# Mutating a Minibinder Against a Surface-Adhesin Protein E-Like Domain

The target is a surface-adhesin protein E-like domain-containing protein from Cyanobacteriota.

Target sequence: MTATRKALYGFLVFFALTLSACAQTTSTPEASGEWIPVGETKDKNIISIDTGKYSKKDKTATVWVRVDYTTQSKPTVNAIQFYGKFDCDRETYQIERKMQLGLQGETLHDEIIKMESQKPPSDSTEGVVLERVCFENKAGNRF

Starting binder sequence: MKPPEIVRATFEIRNEDDDAIAGVASIVVDGEPYPFFFIADPDDDLAEQFADDIVEFLAENLGRRADVLEREETDDRVELLVRVQ

Predicted complex (target, then binder):
């Protein structure tokens, strides 16, 4: 009797530990929420970066980016956030995690992304951010 | 024509890595706050880079001339005293 219950309990504990390990596979840092605007999209949406989670090492910058929709919003999406890795030498980017936020700031979607490095168009969100975090050391241009 | 205005500009370091010292900068001019992201080269004088950037901001964005009167640097921030003309 006791051996059967111990085995079942041990299996459930082991299974619970493996589920926790799978949940901890997300490696990107959480955003700090210290958003500073750095530009606009062509559609006048506000592009911000998280200054509390900016890092630049070995010519590679990593940062959380937020885009707030300022024109006609989507029915349920108010903003997106993504964690980007920007290669300042190659002028390329990768997105590693992307979130969609609802009208009240609730997370609607949260996805880990695997993608190839890409060169962004200069007027894209990623192009604006790459320029700001790799090459511009100016206080000006508050947009 | 305007009398000189003496203001403070601050840079609060958020991150210090091999390729950048970065964080939040601000200055208040005519009662209006201007917060912004600032990145400095870790191999150059931090306070000099910030001072140059503040003078450039005032000239390009506000049309004001400026002199940096004093600068003070601690482990996690730079403060400037700036005369704005």
């Amino acid at each position: 009797m006791t051996a059967t219950r111990k085995a079942l309990y041990g299996f459930l504990v082991f299974f619970a530990l493996t589920l926790s390990a799978c949940a901890q596979t997300t490696s990107t840092p959480e955003a700090s929420g210290e958003w500073i605007p750095v530009g606009e999209t062509k559609d006048k949406n506000i592009i911000s970066i998280d200054t509390g989670k900016y890092s630049k090492k070995d010519k590679t910058a990593t940062v959380w980016v937020r885009v707030d929709y300022t024109t006609q919003s989507k029915p349920t999406v108010n903003a997106i956030q993504f964690y980007g890795k920007f290669d300042c030498d190659r002028e390329t980017y990768q997105i590693e995690r992307k979130m969609q936020l609802g009208l009240q700031g609730e997370t609607l979607h949260d996805e880990i992304i695997k993608m190839e490095s890409q060169k962004p168009p200069s007027d894209s969100t990623e192009g604006v951010v790459l320029e700001r975090v790799c090459f511009e050391n100016k206080a000006g241009n508050r947009f | 024509m305007k009398p000189p205005e003496i203001v403070r500009a601050t840079f609060e370091i958020r991150n210090e890595d091999d390729d950048a010292i970065a964080g939040v900068a601000s200055i208040v001019v005519d009662g209006e706050p201007y917060p912004f992201f600032f990145i400095a080269d870790p191999d150059d004088d931090l306070a000099e880079q910030f001072a140059d950037d503040i003078v450039e901001f005032l000239a390009e964005n506000l049309g004001r001339r400026a002199d940096v009167l004093e600068r003070e640097e601690t482990d996690d921030r730079v403060e400037l005293l700036v005369r704005v003309q």

All structures and effects described here are computed predictions, and none has been confirmed by experiment.

## Mutant 1

The binder changes N to S at position 15, F to Y at 57 and E to K at 60, and its predicted affinity improves over the starting design. In the first strand, S15 rests against target Y54, as N15 did. In the helix, Y57 only grazes target R142, where F57 packed, while K60 newly reaches target G140. Binder F37 and I39 also gain backbone hydrogen bonds to target N137. No mutation can be credited alone, and all three enter the parent sequence.

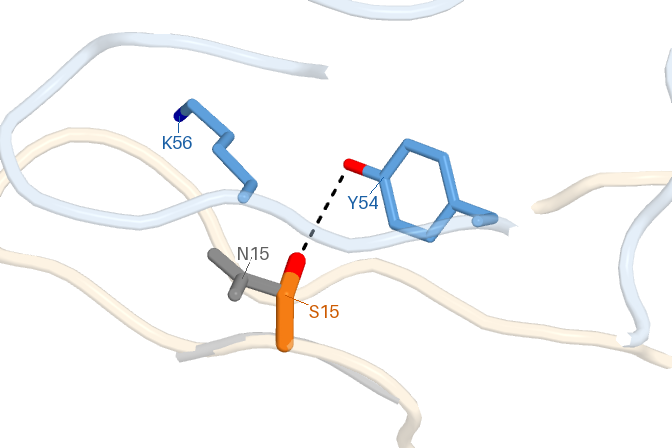
N to S at position 15 near target Y54 and K56, with the old binder laid onto the new pose, the old side chain gray, the new one orange and target residues blue. These views use one predicted model apiece and draw its polar contacts as dashes; the text goes by what most predictions agree on, which may be fewer bonds.

## Mutant 2

Changing A to E at position 22, F to L at 38 and E to D at 56 produces far looser predicted binding than the parent sequence. E22, in the second strand, adds a hydrogen bond to target Y54 and a salt bridge to target K56. However, the smaller L38 and D56 largely withdraw from target N137 and A139, respectively. The new polar bonds may not repay the lost packing, and the mutant is discarded.

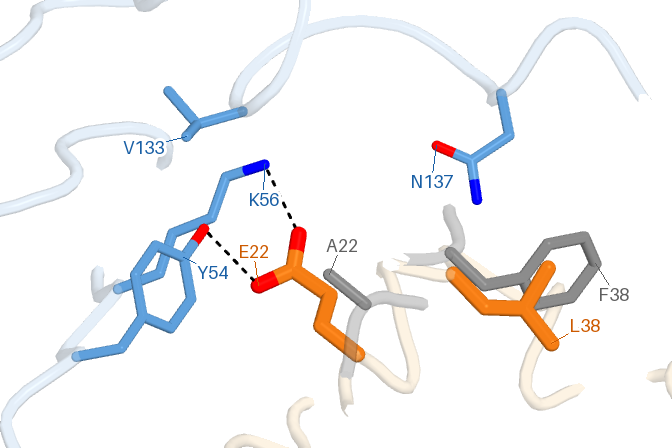
A to E at position 22 and F to L at 38, with target Y54, K56, V133 and N137.

## Mutant 3

The predicted affinity conferred by V to L at position 24 trails that of the parent sequence. In the second strand, valine packs against target I36 and T51, whereas leucine keeps only I36. A compact, beta-branched side chain probably fits this spot better, and V24 stays.

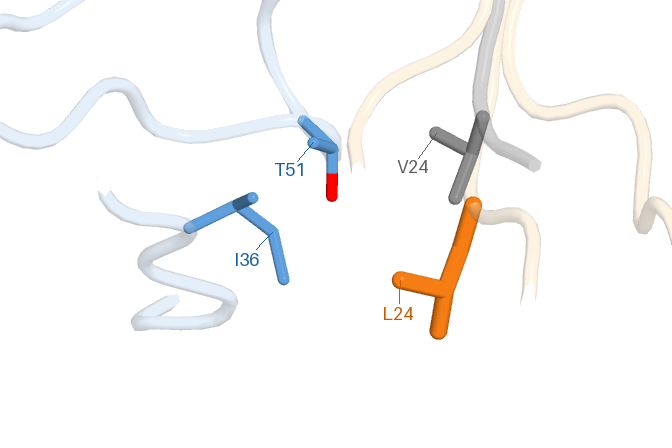
V to L at position 24, with target I36 and T51.

## Mutant 4

With R to F at position 14, D to V at 18 and D to R at 53, modelled binding falls behind the parent sequence. F14 trades a hydrogen bond to the target T51 backbone for packing on target T51 and Y54. Loop position 18 makes no lasting contact in either form. R53 bonds to the backbone of target N141 and F143, but sits near target R132, where like charges may repel. None of these mutations is kept.

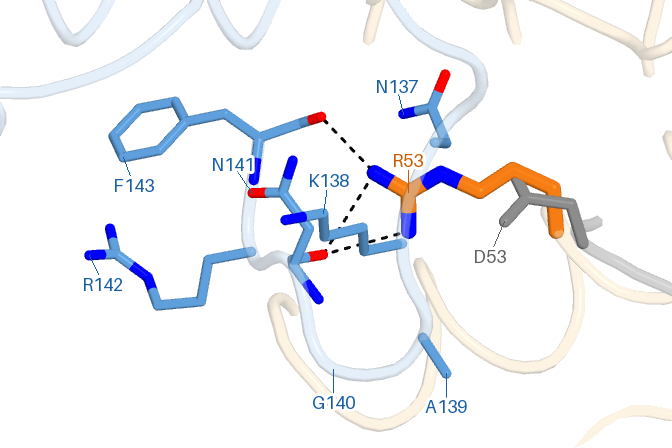
D to R at position 53, with target residues N137 through F143.

## Mutant 5

For D to E at position 19, A to R at 20 and F to D at 38, predicted affinity is greatly diminished versus the parent sequence. The mutant has no reliable docked structure, so only the old contacts offer clues. D19 forms a salt bridge with target K59, A20 lies beside target K56, and F38 packs on target N137. A positive arginine near K56, or a charge replacing the aromatic ring, could be costly. The parent sequence stands.

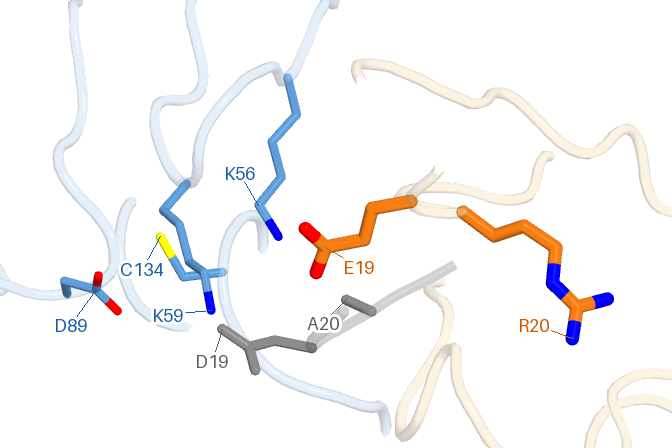
D to E at position 19 and A to R at 20, laid onto the parent pose near target K56, K59, D89 and C134.

## Mutant 6

Changing S to P at position 15, Q to H at 49 and E to D at 56 gives looser predicted binding than the parent sequence. Proline, which lacks the backbone NH used in strand pairing, loses contact with target Y54. In the helix, H49 packs more closely on target E136, and D56 still touches target A139. Binder D53 loses its hydrogen bond to target G140, as in mutant 2, which also carries D56. The mutations are dropped.

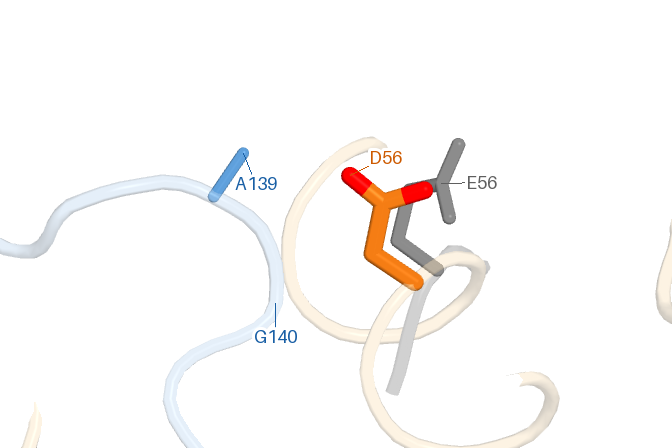
E to D at position 56, with target A139 and G140.

## Mutant 7

The computed affinity conferred by F to Q at position 37 falls far below that of the parent sequence. From the third strand, F37 packs against target I49, T51, Y54 and V133, while its backbone bonds to target R132 and N137. With glutamine, no convincing complex emerges. A flexible polar side chain presumably cannot replace the ring on this largely nonpolar patch, so F37 remains.

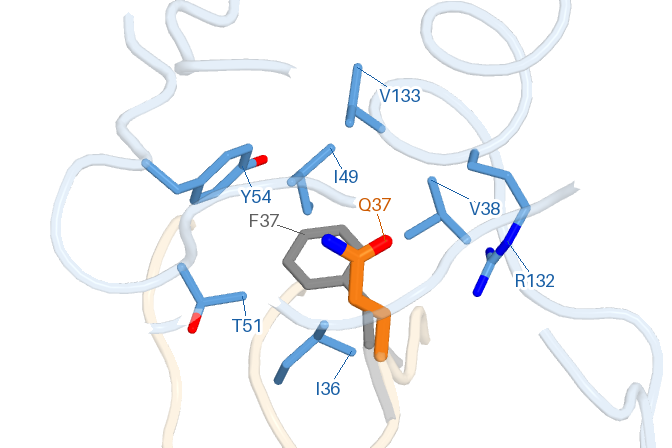
F to Q at position 37, laid onto the parent pose among target I36, V38, I49, T51, Y54, R132 and V133.

## Mutant 8

Predicted binding by the mutant with D to V at position 53 far surpasses that of the parent sequence. The aspartate offers a hydrogen bond to the target G140 backbone, whereas valine packs against target N137 and A139. Binder Y34 also gains packing on target R142, although binder F37 and F38 lose their contacts with target N137. A small nonpolar group may suit this helix position because it covers the target loop without the cost of stripping water from a charge. V53 joins the parent sequence.

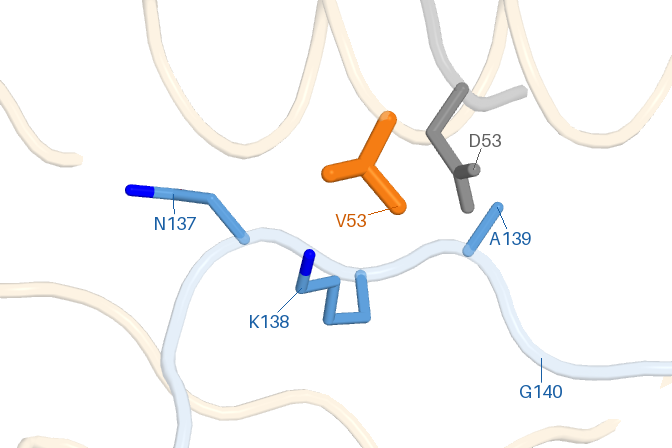
D to V at position 53, with target N137, K138, A139 and G140.

## Mutant 9

With D to V at positions 17 and 19 and Y to I at 57, predicted affinity drops sharply from the parent sequence. No trustworthy binding arrangement is found. In the parent, D17 bonds to the backbone of target K56, D19 to that of target D58 and K59, and Y57 packs on target A139 and G140. Valine side chains cannot hydrogen-bond or complement this lysine-rich stretch, though losing the tyrosine may also matter. All three mutations are rejected.

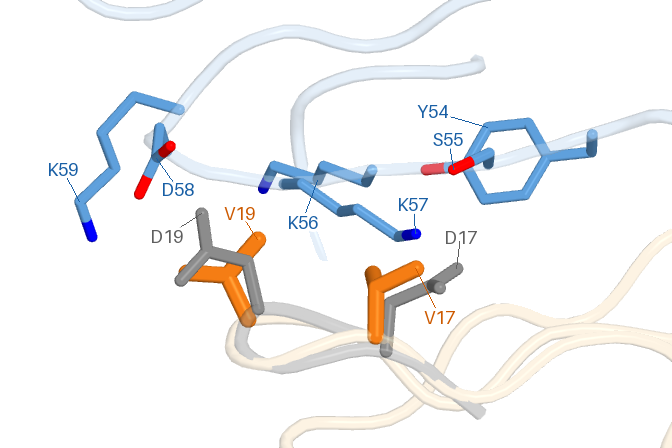
D to V at positions 17 and 19, laid onto the parent pose beside target Y54 through K59.

## Mutant 10

Changing Y to Q at position 34 produces weaker modelled binding than the parent sequence. The third-strand tyrosine packs against target R142, which glutamine only brushes. An aromatic face probably makes the better partner for arginine, and Y34 is retained.

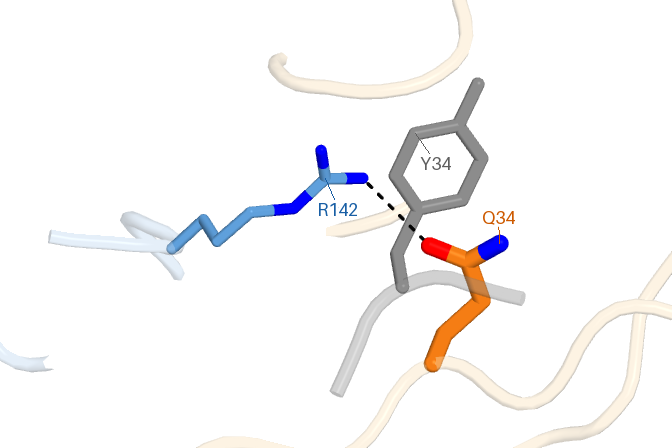
Y to Q at position 34, with target R142.

## Mutant 11

The affinity expected from A to L at position 20, E to V at 56 and L to Y at 62 is below that of the parent sequence. L20 extends its packing from target K56 to C134, F135 and E136, and V56 keeps the contact with target A139. However, Y62 gives up the leucine's packing on target R142, and binder D19 loses its hydrogen bonds to the target backbone. These losses may outweigh the gains, and the parent sequence is unchanged.

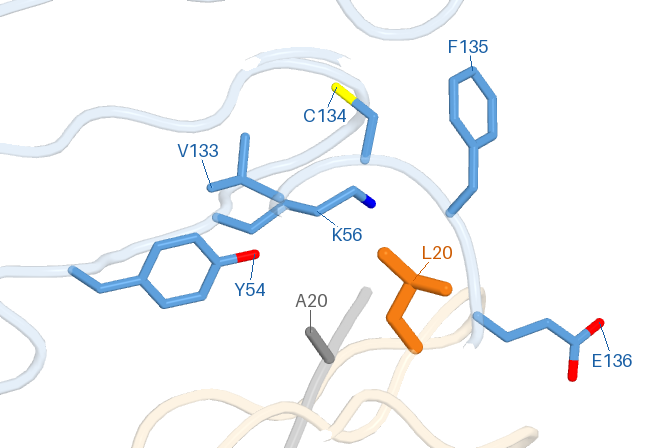
A to L at position 20, with target Y54, K56 and V133 through E136.

## Mutant 12

Predicted binding by the mutant with D to Y at position 19, P to L at 35 and L to D at 62 trails the parent sequence. Y19 leans on target K59 but forfeits the aspartate's hydrogen bonds. L35 packs better on target I36, and D62 swaps packing on target R142 for a salt bridge. Binder F37 loses its backbone bond to target R132, so a disturbed third strand is one possible cause. Nothing is carried forward.

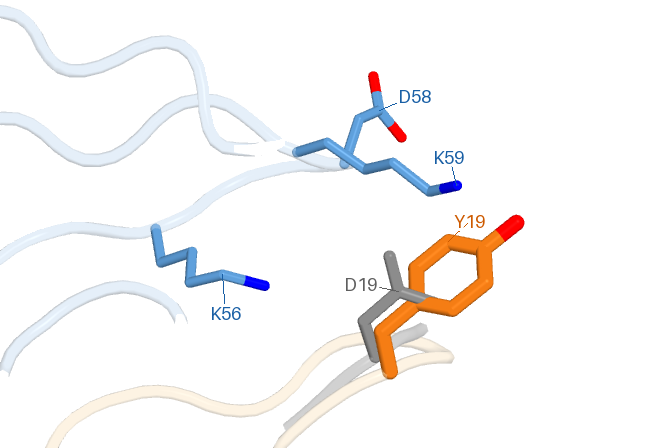
D to Y at position 19 near target K56, D58 and K59, with the old binder laid onto the new pose.

## Mutant 13

For R to K at position 14, A to S at 20 and A to K at 59, predicted affinity improves over the parent sequence. K14 preserves the salt bridge to target E34 with less packing, while K59 in the binder helix makes no sustained contact. S20 hydrogen-bonds to target K56, which also gains a backbone bond from binder S15 and a salt bridge from binder D17. This network may offset the hydrogen bonds that binder D19 loses, though no mutation is tested alone. All three pass into the parent sequence.

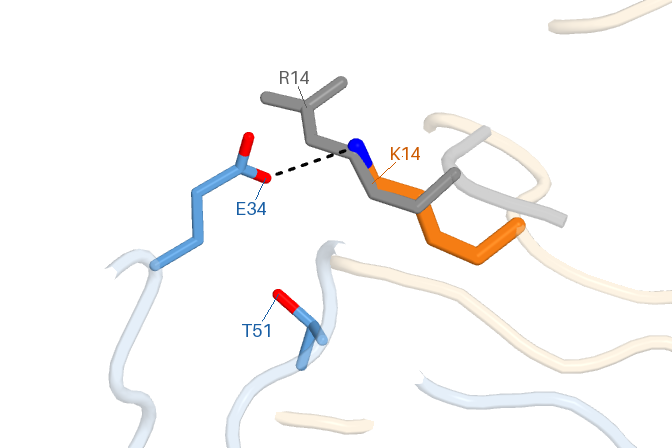
R to K at position 14, with target E34 and T51.

## Mutant 14

Changing D to E at position 41, Y to F at 57 and N to E at 61 yields looser predicted binding than the parent sequence. Loop residue 41 remains near the like-charged target E136, and F57 packs on target G140 and R142 as tyrosine does. The clearest difference is in the helix, where E61 touches target N141 but loses the asparagine's hydrogen bonds to the target G140 and R142 backbone. Glutamate has no side-chain amide to donate such bonds, which may explain the decline. The mutant is set aside.

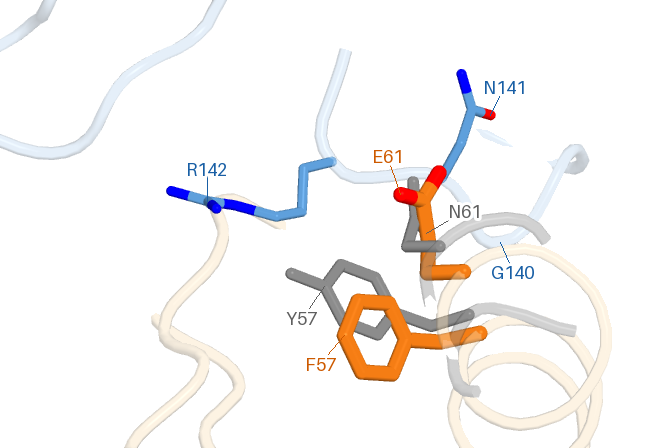
N to E at position 61 and Y to F at 57, with target G140, N141 and R142.

## Mutant 15

The predicted affinity conferred by D to Y at position 17, A to Q at 22 and Y to L at 57 lags far behind the parent sequence. The mutant cannot be placed on the target with confidence. It removes the charge that pairs with target K56, enlarges the residue against target Y54, and takes away the ring lying on target G140 and R142. Any of these could be responsible, and none is adopted.

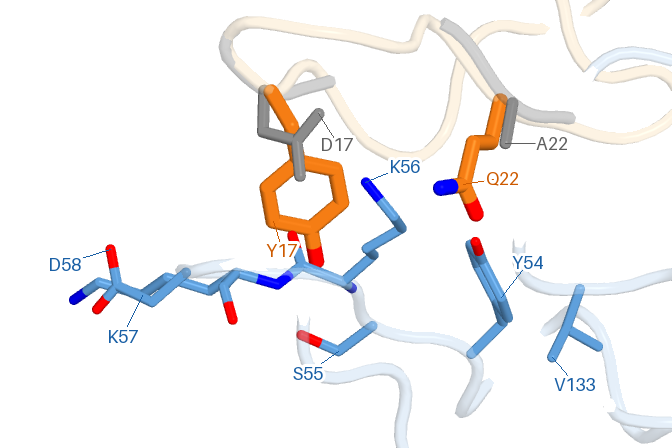
D to Y at position 17 and A to Q at 22, laid onto the parent pose near target Y54 through D58 and V133.

## Mutant 16

With K to Q at position 14, S to A at 20 and F to Y at 36, modelled binding is far weaker than for the parent sequence. Q14 packs on target T51 but loses the salt bridge to target E34, and A20 cannot hydrogen-bond to target K56. Y36 reaches target N137, N141 and F143, while binder D44 and V53 lose hold of target K138. The tyrosine may rearrange this target loop at the expense of existing contacts. The mutations are not kept.

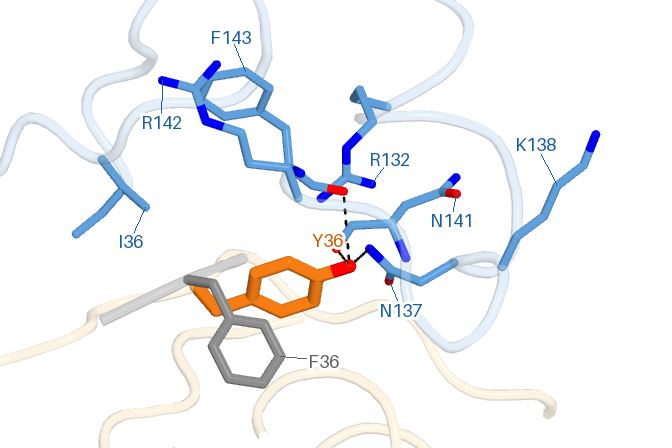
F to Y at position 36, with target I36, R132, N137, K138 and N141 through F143.

## What the Target Favors

The best design is mutant 13, which is predicted to bind far better than the starting design.

Final binder sequence: MKPPEIVRATFEIKSEDDDSIAGVASIVVDGEPYPFFFIADPDDDLAEQFADVIVEYLKKNLGRRADVLEREETDDRVELLVRVQ

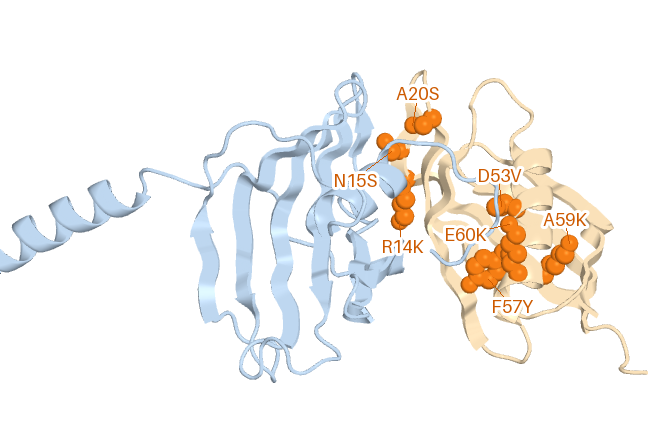
The final complex, with the target pale blue, the binder pale orange and side chains that differ from the start as orange spheres.

The predictions favor a nonpolar center, with aromatic binder F37 on target I49, T51 and Y54, and compact V24 on target I36 and T51. Along the target loop from N137 to R142, they favor a small hydrophobic residue at binder position 53 and an aromatic one at 34. Single mutations support each of these choices.

Combined mutations give less certain guidance. They point to a positive residue at binder position 14 for target E34, serines at 15 and 20 and aspartates at 17 and 19 for target K56 and K59, and a small residue at 22 against target Y54. In the helix, they suggest an aromatic ring at 57 and a hydrogen-bond donor at 61 for target G140 and R142.

The predictions argue against glutamine at binder positions 34 and 37, leucine at 24, a charge at 53, and stripping the acids from 17 and 19. Several mutants add contacts yet are predicted to bind less well, so any new contact must be weighed against those it displaces.